Side-chain swaps in a minibinder against a Pelagibacterales transpeptidase

The target is a transpeptidase from Candidatus Pelagibacterales, possibly a single domain of the full protein. The site is a surface of strands and adjoining loops, where aromatic and aliphatic side chains lie among several lysines.

Target sequence: MILVNSKGWLIHNKKHYKCALGKKGITKNKREGDMCTPYGTYGLGPVFYRSDRVQIKTKLKKIEIKRGMAWCDNPKSKYYNKLIYTKRSKETLMRKDHLYDIVVFVKYNSTRVKKNKGSAIFIHIARKNYSPTKGCVALNVKNLKNLLNKINLKTKIKITF

The starting design is an 86-residue minibinder that meets this surface with two helices.

Starting sequence: GEEAEELEEEADELMERIQEAIQKLWDNWEKQDEEEDEDEESSEESSEDDKEWESLLKQLDELIKEYDKVIEKLEEEEEEESSSLQ

Modelled complex:
């Protein structure tokens, strides 16, 4: 079990990792664009990664990020809250910065998708100053690699106040 | 031109196949996730699921490469048309 609290700590196997959360904190009633991290317990994976930039060891399923891979957050699309492929969008998983060098899917609003509850969130790489996210959980790259090496398909993330 | 239209149609067909491959990959992952009672009864079943995942990834990669080639050809056609207008 991975534990995340509102004070910006991710805890696993008694180790505490600093993390960034949504700018407006944790909410039980997440909406698209609310800048909040969703309260609850969720499954993890697959992991998306820049194979040209990083190597990871994990029991989670891995998908190499390809130019054109994007996450659809348009609630009017039949692909809402799913991985898509498009060459005509600049909003792809392949970023110029390093924030998406590793991206772990969190199973929020993903099995029976409700369009008013917002798209899925991720665990990704934090900025150096740990500035807030739009709702994702962010860790530095060293800690995220270590976390991925220790977890498996049954590991869940529990996000609480 | 006519060649650009044919390339656009091919790109659209490949995009549909890419989206279908992504969906198959996601379905395979969700199936494994739902089988949380992963008993130690058979490592061969676990190996079969891993092989299916890798096969789907390979199919997706091949489709993306084909799509990228079509897009590259389409961009070359657009470039030639622009040059001829000078």
């Amino acid at each position: 079990m991975i534990l995340v609290n509102s004070k910006g700590w991710l805890i696993h196997n008694k180790k505490h990792y600093k993390c960034a959360l949504g700018k407006k904190g944790i909410t039980k009633n997440k909406r698209e664009g609310d800048m909040c991290t969703p309260y609850g317990t969720y499954g993890l994976g697959p992991v998306f990664y820049r194979s040209d930039r990083v190597q990871i060891k994990t029991k989670l399923k891995k998908i190499e990020i390809k130019r054109g891979m994007a996450w659809c957050d348009n609630p009017k699309s039949k692909y809402y809250n799913k991985l898509i492929y498009t060459k005509r969008s600049k909003e792809t998983l392949m970023r110029k910065d390093h924030l998406y060098d590793i991206v772990v899917f969190v199973k929020y609003n993903s099995t029976r998708v409700k369009k008013n509850k917002g798209s899925a969130i991720f665990i990704h790489i934090a900025r150096k100053n740990y500035s807030p996210t739009k709702g994702c959980v962010a860790l530095n790259v060293k800690n995220l690699k270590n976390l991925l090496n220790k977890i498996n398909l049954k590991t869940k993330i529990k996000i609480t106040f | 031109g006519e060649e650009a239209e044919e390339l656009e149609e091919e790109a659209d067909e490949l995009m549909e196949r890419i989206q279908e491959a992504i969906q198959k990959l996601w379905d395979n992952w969700e199936k494994q996730d739902e089988e949380e009672d992963e008993d130690e009864e058979s490592s061969e079943e676990s190996s079969e699921d891993d092989k299916e995942w890798e096969s789907l990834l390979k199919q997706l990669d091949e489709l993306i490469k084909e799509y990228d080639k079509v897009i590259e050809k389409l961009e070359e056609e657009e470039e030639e048309e622009s040059s001829s207008l000078q």

Binder helix 1 lays Trp26 and Trp29 around the target's Pro46 and Phe105, while its Met15, Ile18, Gln19 and Ile22 line the target's Leu83–Tyr85 strand. Helix 2 adds Trp53, Ile64, Tyr67 and acidic residues that pair with target lysines.

All structures and effects come from computational prediction, and none has been confirmed by experiment. Each variant is built on and compared with the reference, the best design up to that point. Swapped residues always belong to the binder, and the partners they contact belong to the target.

Glu38→Trp with Leu60→Trp gives a far poorer predicted binder. In the reference, loop residue Glu38 has no stable partner and Leu60 only grazes the target's Met69. The variant cannot be placed on the target with confidence, so its contacts offer no explanation. Crowding by a bulky indole is possible, but either swap could be responsible.

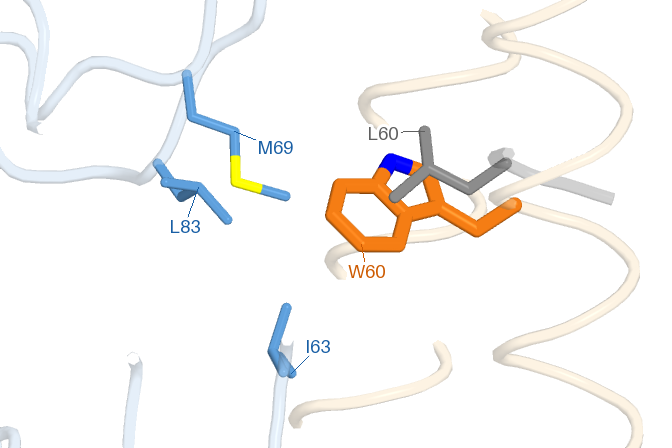
Leu60→Trp near the target's Ile63, Met69 and Leu83, with the old side chain in gray, the new one in orange and target residues in blue. Here and below, any dashes link polar atoms that lie close in one sampled model; the text counts only contacts that most of the models share.

With Ile22→Phe and Ile64→Thr, predicted affinity decreases. Phe22 keeps the contacts with the target's Leu83 and Ile84 and reaches Met69 and Tyr85 as well, while Thr64 still rests on Tyr85. The ring may fit awkwardly despite its reach, or the smaller, polar threonine may cover Tyr85 less well.

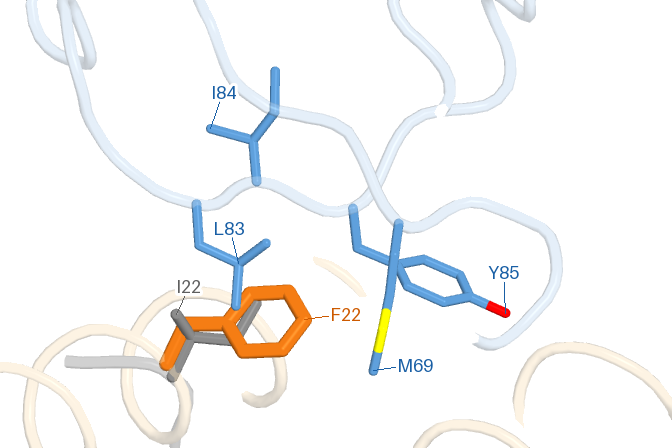
Ile22→Phe beside the target's Met69, Leu83, Ile84 and Tyr85.

Trp53→Phe underperforms in silico. The tryptophan spans the target's Pro46, Lys61 and Ile63, whereas phenylalanine misses Pro46. Elsewhere, some packing is gained, but binder Trp26 leaves Phe48, and binder Gln23 and Asp68 lose hydrogen bonds. The larger ring probably fills this space better and helps seat both helices.

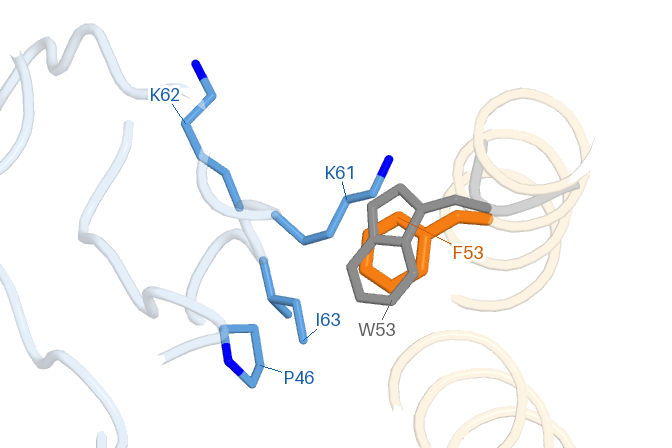
Trp53→Phe with the target's Pro46, Lys61, Lys62 and Ile63.

Glu78→Tyr leaves predicted affinity essentially unchanged. Neither side chain at this helix 2 position engages the target consistently, which probably explains the indifference. Binder Trp26 again loses Phe48, so that loss alone is unlikely to account for the previous result.

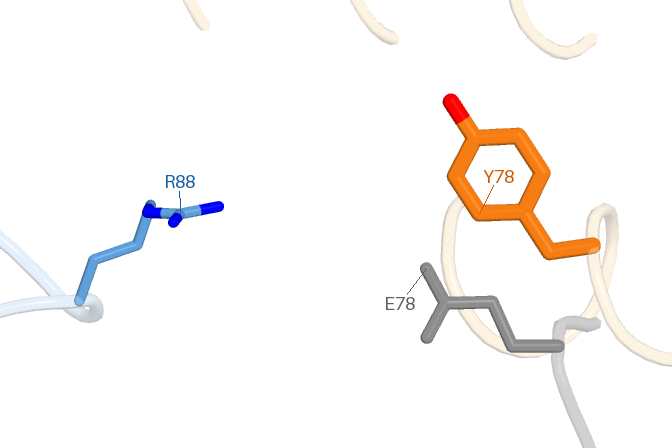
Glu78→Tyr shown with the target's Arg88.

The variant carrying Glu36→Ser and Tyr67→Phe is superior by the score and becomes the reference. Ser36 retains a marginal contact with the target's Lys154 and now brushes Leu153. Phe67 stays against Tyr85 but releases Lys87, and binder Asp68 loses its bonds to both. Meanwhile, binder Met15 gains Thr86 and Lys87, and binder Gln19 hydrogen-bonds to the Leu83 backbone. Closer seating of helix 1 may outweigh the polar losses, although neither swap can be credited alone.

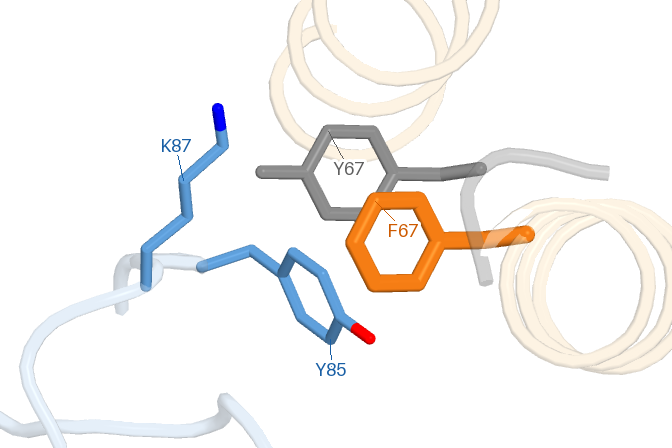
Tyr67→Phe next to the target's Tyr85 and Lys87.

Predicted affinity increases with Asp33→Tyr, which is carried forward. Aspartate forms a salt bridge with the target's Lys107; tyrosine gives up that charge pair but still lies against the lysine and extends to Gly43. Binder Ser36 also settles onto Leu153, while binder Trp53 leaves Pro46. An aromatic ring covering the glycine and the lysine's aliphatic stem appears to be worth more here than the salt bridge.

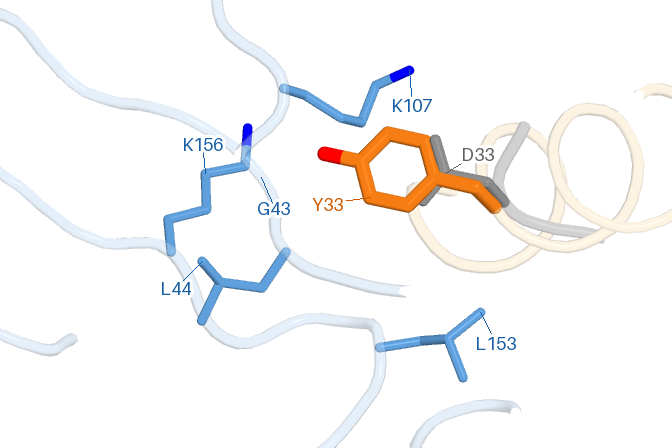
Asp33→Tyr among the target's Gly43, Leu44, Lys107, Leu153 and Lys156.

Combining Leu25→Phe with Glu38→Asp makes predicted affinity much lower. Leu25 sits against the target's Ile63, a contact that phenylalanine fails to keep, and Asp38 loses the glutamate's faint contact with Lys154. Gains by binder Gln23 and Trp53 do not compensate. A poor fit of the rigid ring is plausible, but the loop swap cannot be excluded.

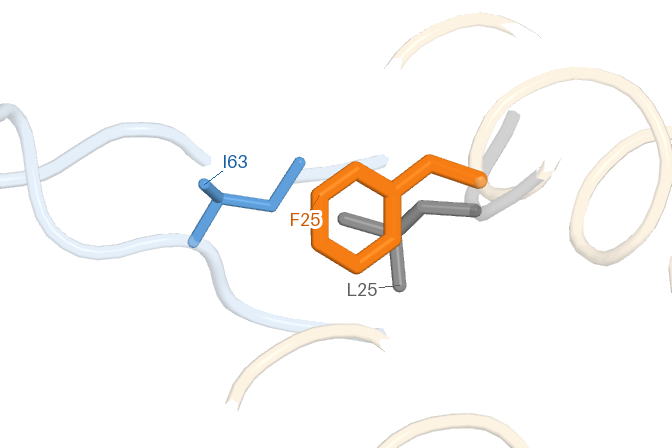
Leu25→Phe near the target's Ile63.

Gln19→Asp together with Glu30→Asp is far inferior by the score. Gln19 contacts the target's Tyr79 and Ile84 and hydrogen-bonds to the backbone of Leu83 and Tyr85. Aspartate, shorter and without a donor group, keeps only a slight touch on Tyr79. Asp30 trades a marginal Ser110 contact for a salt bridge to Lys107, but binder Trp29 leaves Lys107 and Phe105, and binder Leu25 leaves Ile63. Losing the backbone bonds is a likely cause, possibly compounded by this rearrangement.

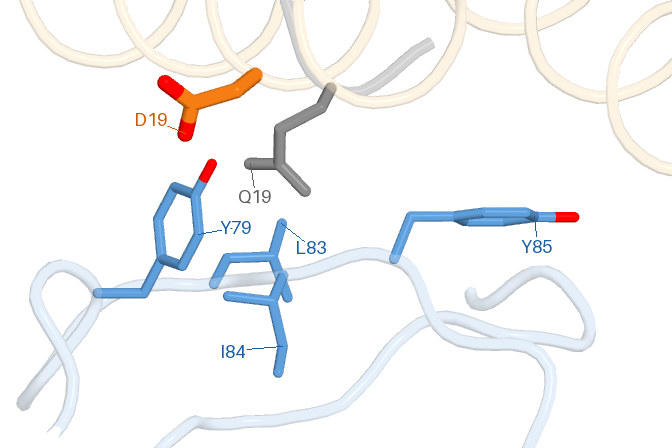
Gln19→Asp beside the target's Tyr79, Leu83, Ile84 and Tyr85.

Met15→His performs about as well as the reference in silico and is not retained. Methionine's packing along the target's Tyr85, Thr86 and Lys87 gives way to a hydrogen bond with the Tyr85 backbone. Binder Gln23 and Asp68 regain hydrogen bonds, while binder Gln19 loses its bond to Leu83. These exchanges seem to balance.

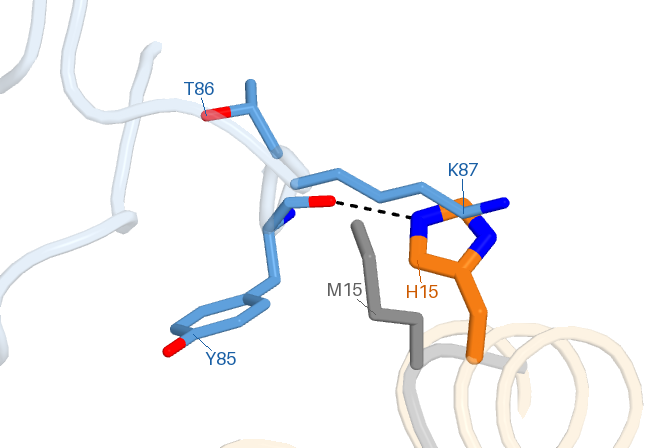
Met15→His alongside the target's Tyr85, Thr86 and Lys87.

Gln32→His plus Leu85→Ala yields a poorer predicted binder. His32 rests on the target's Lys61 and Leu153, which glutamine only skims, and binder Trp53 gains a backbone hydrogen bond to Lys62. Binder position 85 has no lasting partner before or after. The contacts do not explain the decline.

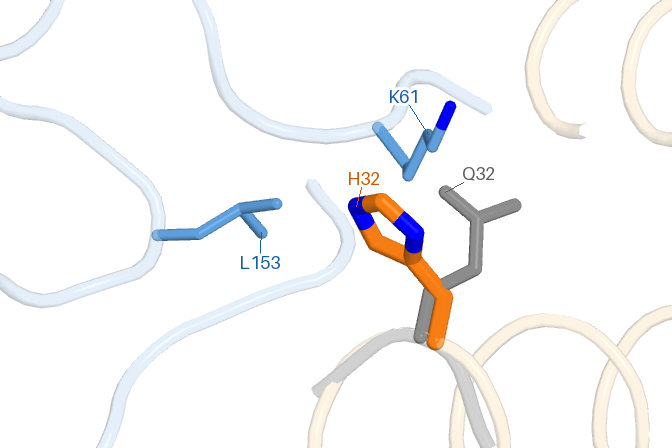
Gln32→His with the target's Lys61 and Leu153.

Predicted affinity holds steady with Tyr33→Trp and Asp37→Leu, and the reference stands. Trp33 preserves the packing on the target's Gly43 and Lys107 and adds a hydrogen bond to the Leu153 backbone. Leu37, like aspartate, hardly reaches Lys156. Tyrosine may already supply most of what a ring can offer at position 33.

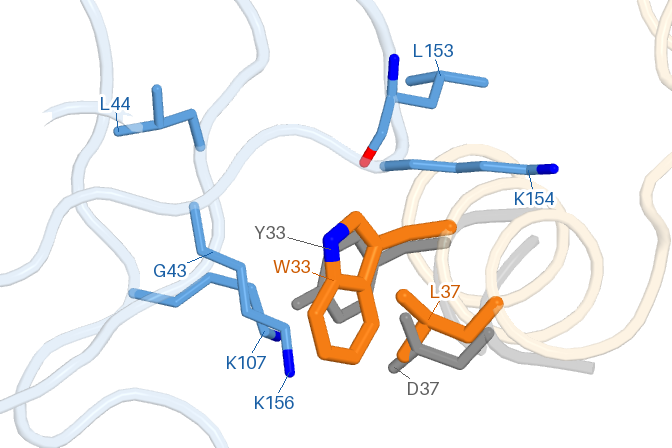
Tyr33→Trp and Asp37→Leu with the target's Gly43, Leu44, Lys107, Leu153, Lys154 and Lys156.

The charge reversal Asp61→Lys is level with the reference by the score and is set aside. A salt bridge to the target's Lys66 is replaced by one to the target's Glu64. With both charges within reach, this helix 2 position apparently accepts either sign.

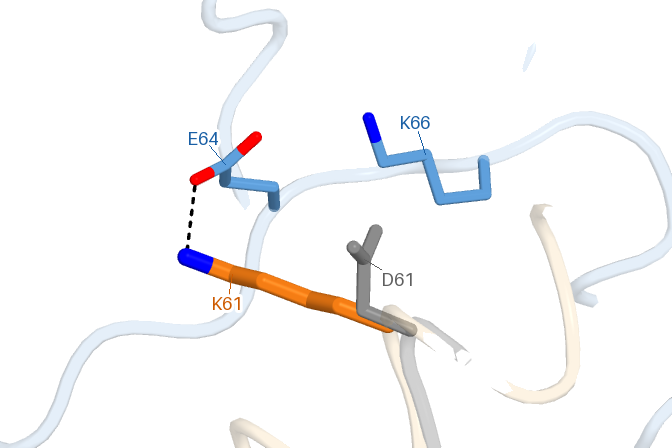
Asp61→Lys with the target's Glu64 and Lys66.

Glu41→Gln and Asp50→Glu produce a comparable predicted binder, again leaving the reference in place. Loop position 41 finds no regular partner in either form. Glu50 loses the aspartate's salt bridge to the target's Lys61, but binder Gln32 hydrogen-bonds to that lysine and may compensate.

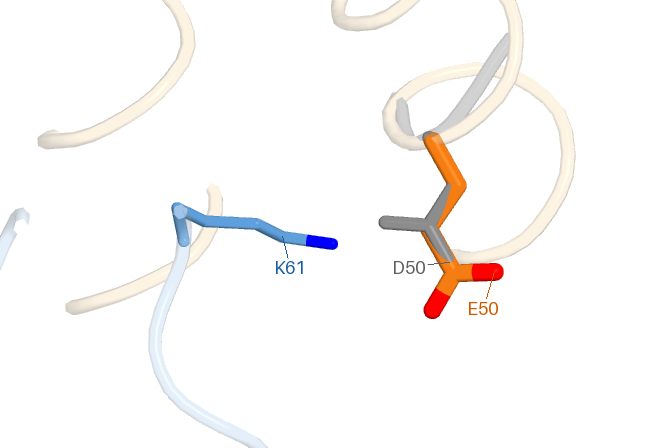
Asp50→Glu near the target's Lys61.

Ile22→Leu with Leu60→Ile outperforms the reference in silico and replaces it. In the reference, Ile22 contacts the target's Leu83 and Tyr85; leucine covers Ile84 as well. Ile60 remains at the fringe of Met69, and binder Tyr33 gains Leu153. Leucine's different branching and greater helix propensity may suit this spot better than isoleucine or the bulkier phenylalanine, though no variant isolates position 22.

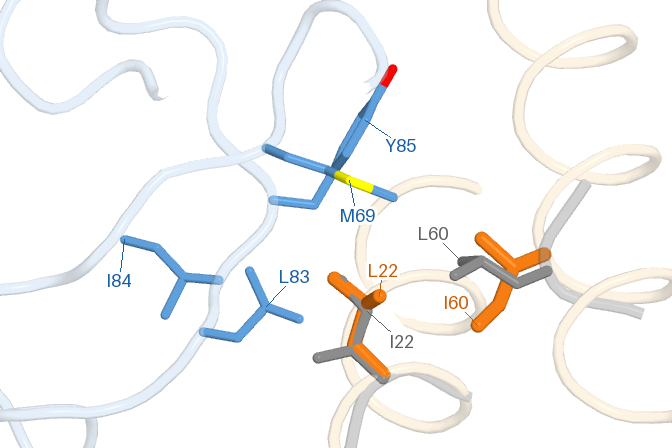
Ile22→Leu and Leu60→Ile by the target's Met69, Leu83, Ile84 and Tyr85.

With Gln32→His and Asp37→Glu, predicted affinity is about the same, and neither swap is kept. His32 again lies on the target's Lys61 and Leu153, and the longer Glu37 turns a marginal Lys156 contact into a salt bridge. Binder Trp29, however, shifts from Phe105 and Lys107 toward Leu153 and the Gly45 backbone, perhaps cancelling the gains.

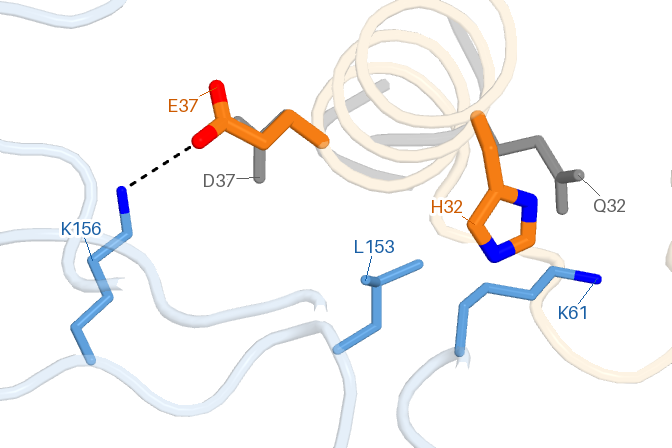
Gln32→His and Asp37→Glu with the target's Lys61, Leu153 and Lys156.

The best design overall carries Ile22→Leu, Asp33→Tyr, Glu36→Ser, Leu60→Ile and Tyr67→Phe. It is a far better predicted binder than the start, and its interface is modelled with confidence.

Final sequence: GEEAEELEEEADELMERIQEALQKLWDNWEKQYEESDEDEESSEESSEDDKEWESLLKQIDELIKEFDKVIEKLEEEEEEESSSLQ

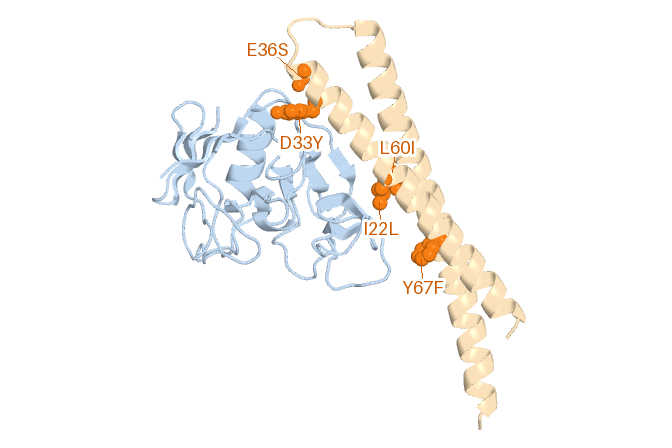
The final complex, with the target in pale blue, the binder in pale orange and side chains that differ from the start as orange spheres.

The predictions favor a largely aromatic and aliphatic face on this target. Binder Trp26 and Trp29, never swapped themselves, cover the patch around the target's Pro46 and Phe105. Binder position 33 favors tyrosine or tryptophan over Gly43 and Lys107, and position 53 favors tryptophan beside Lys61 and Ile63. Along the target's Leu83–Tyr85 strand, the favored binder residues are a glutamine at 19 for backbone hydrogen bonds, with Ile18, Leu22, Ile64 and Phe67 for packing. Binder Leu25 meets Ile63, and a small Ser36 fits by Leu153. Binder positions 15 and 61 tolerate different chemistries, and added salt bridges show no clear predicted benefit.

The swap to avoid on direct evidence is phenylalanine at binder position 53. Paired swaps also argue, less certainly, against large rings at 22, 25 or 60, aspartate at 19 or 30, and threonine at 64.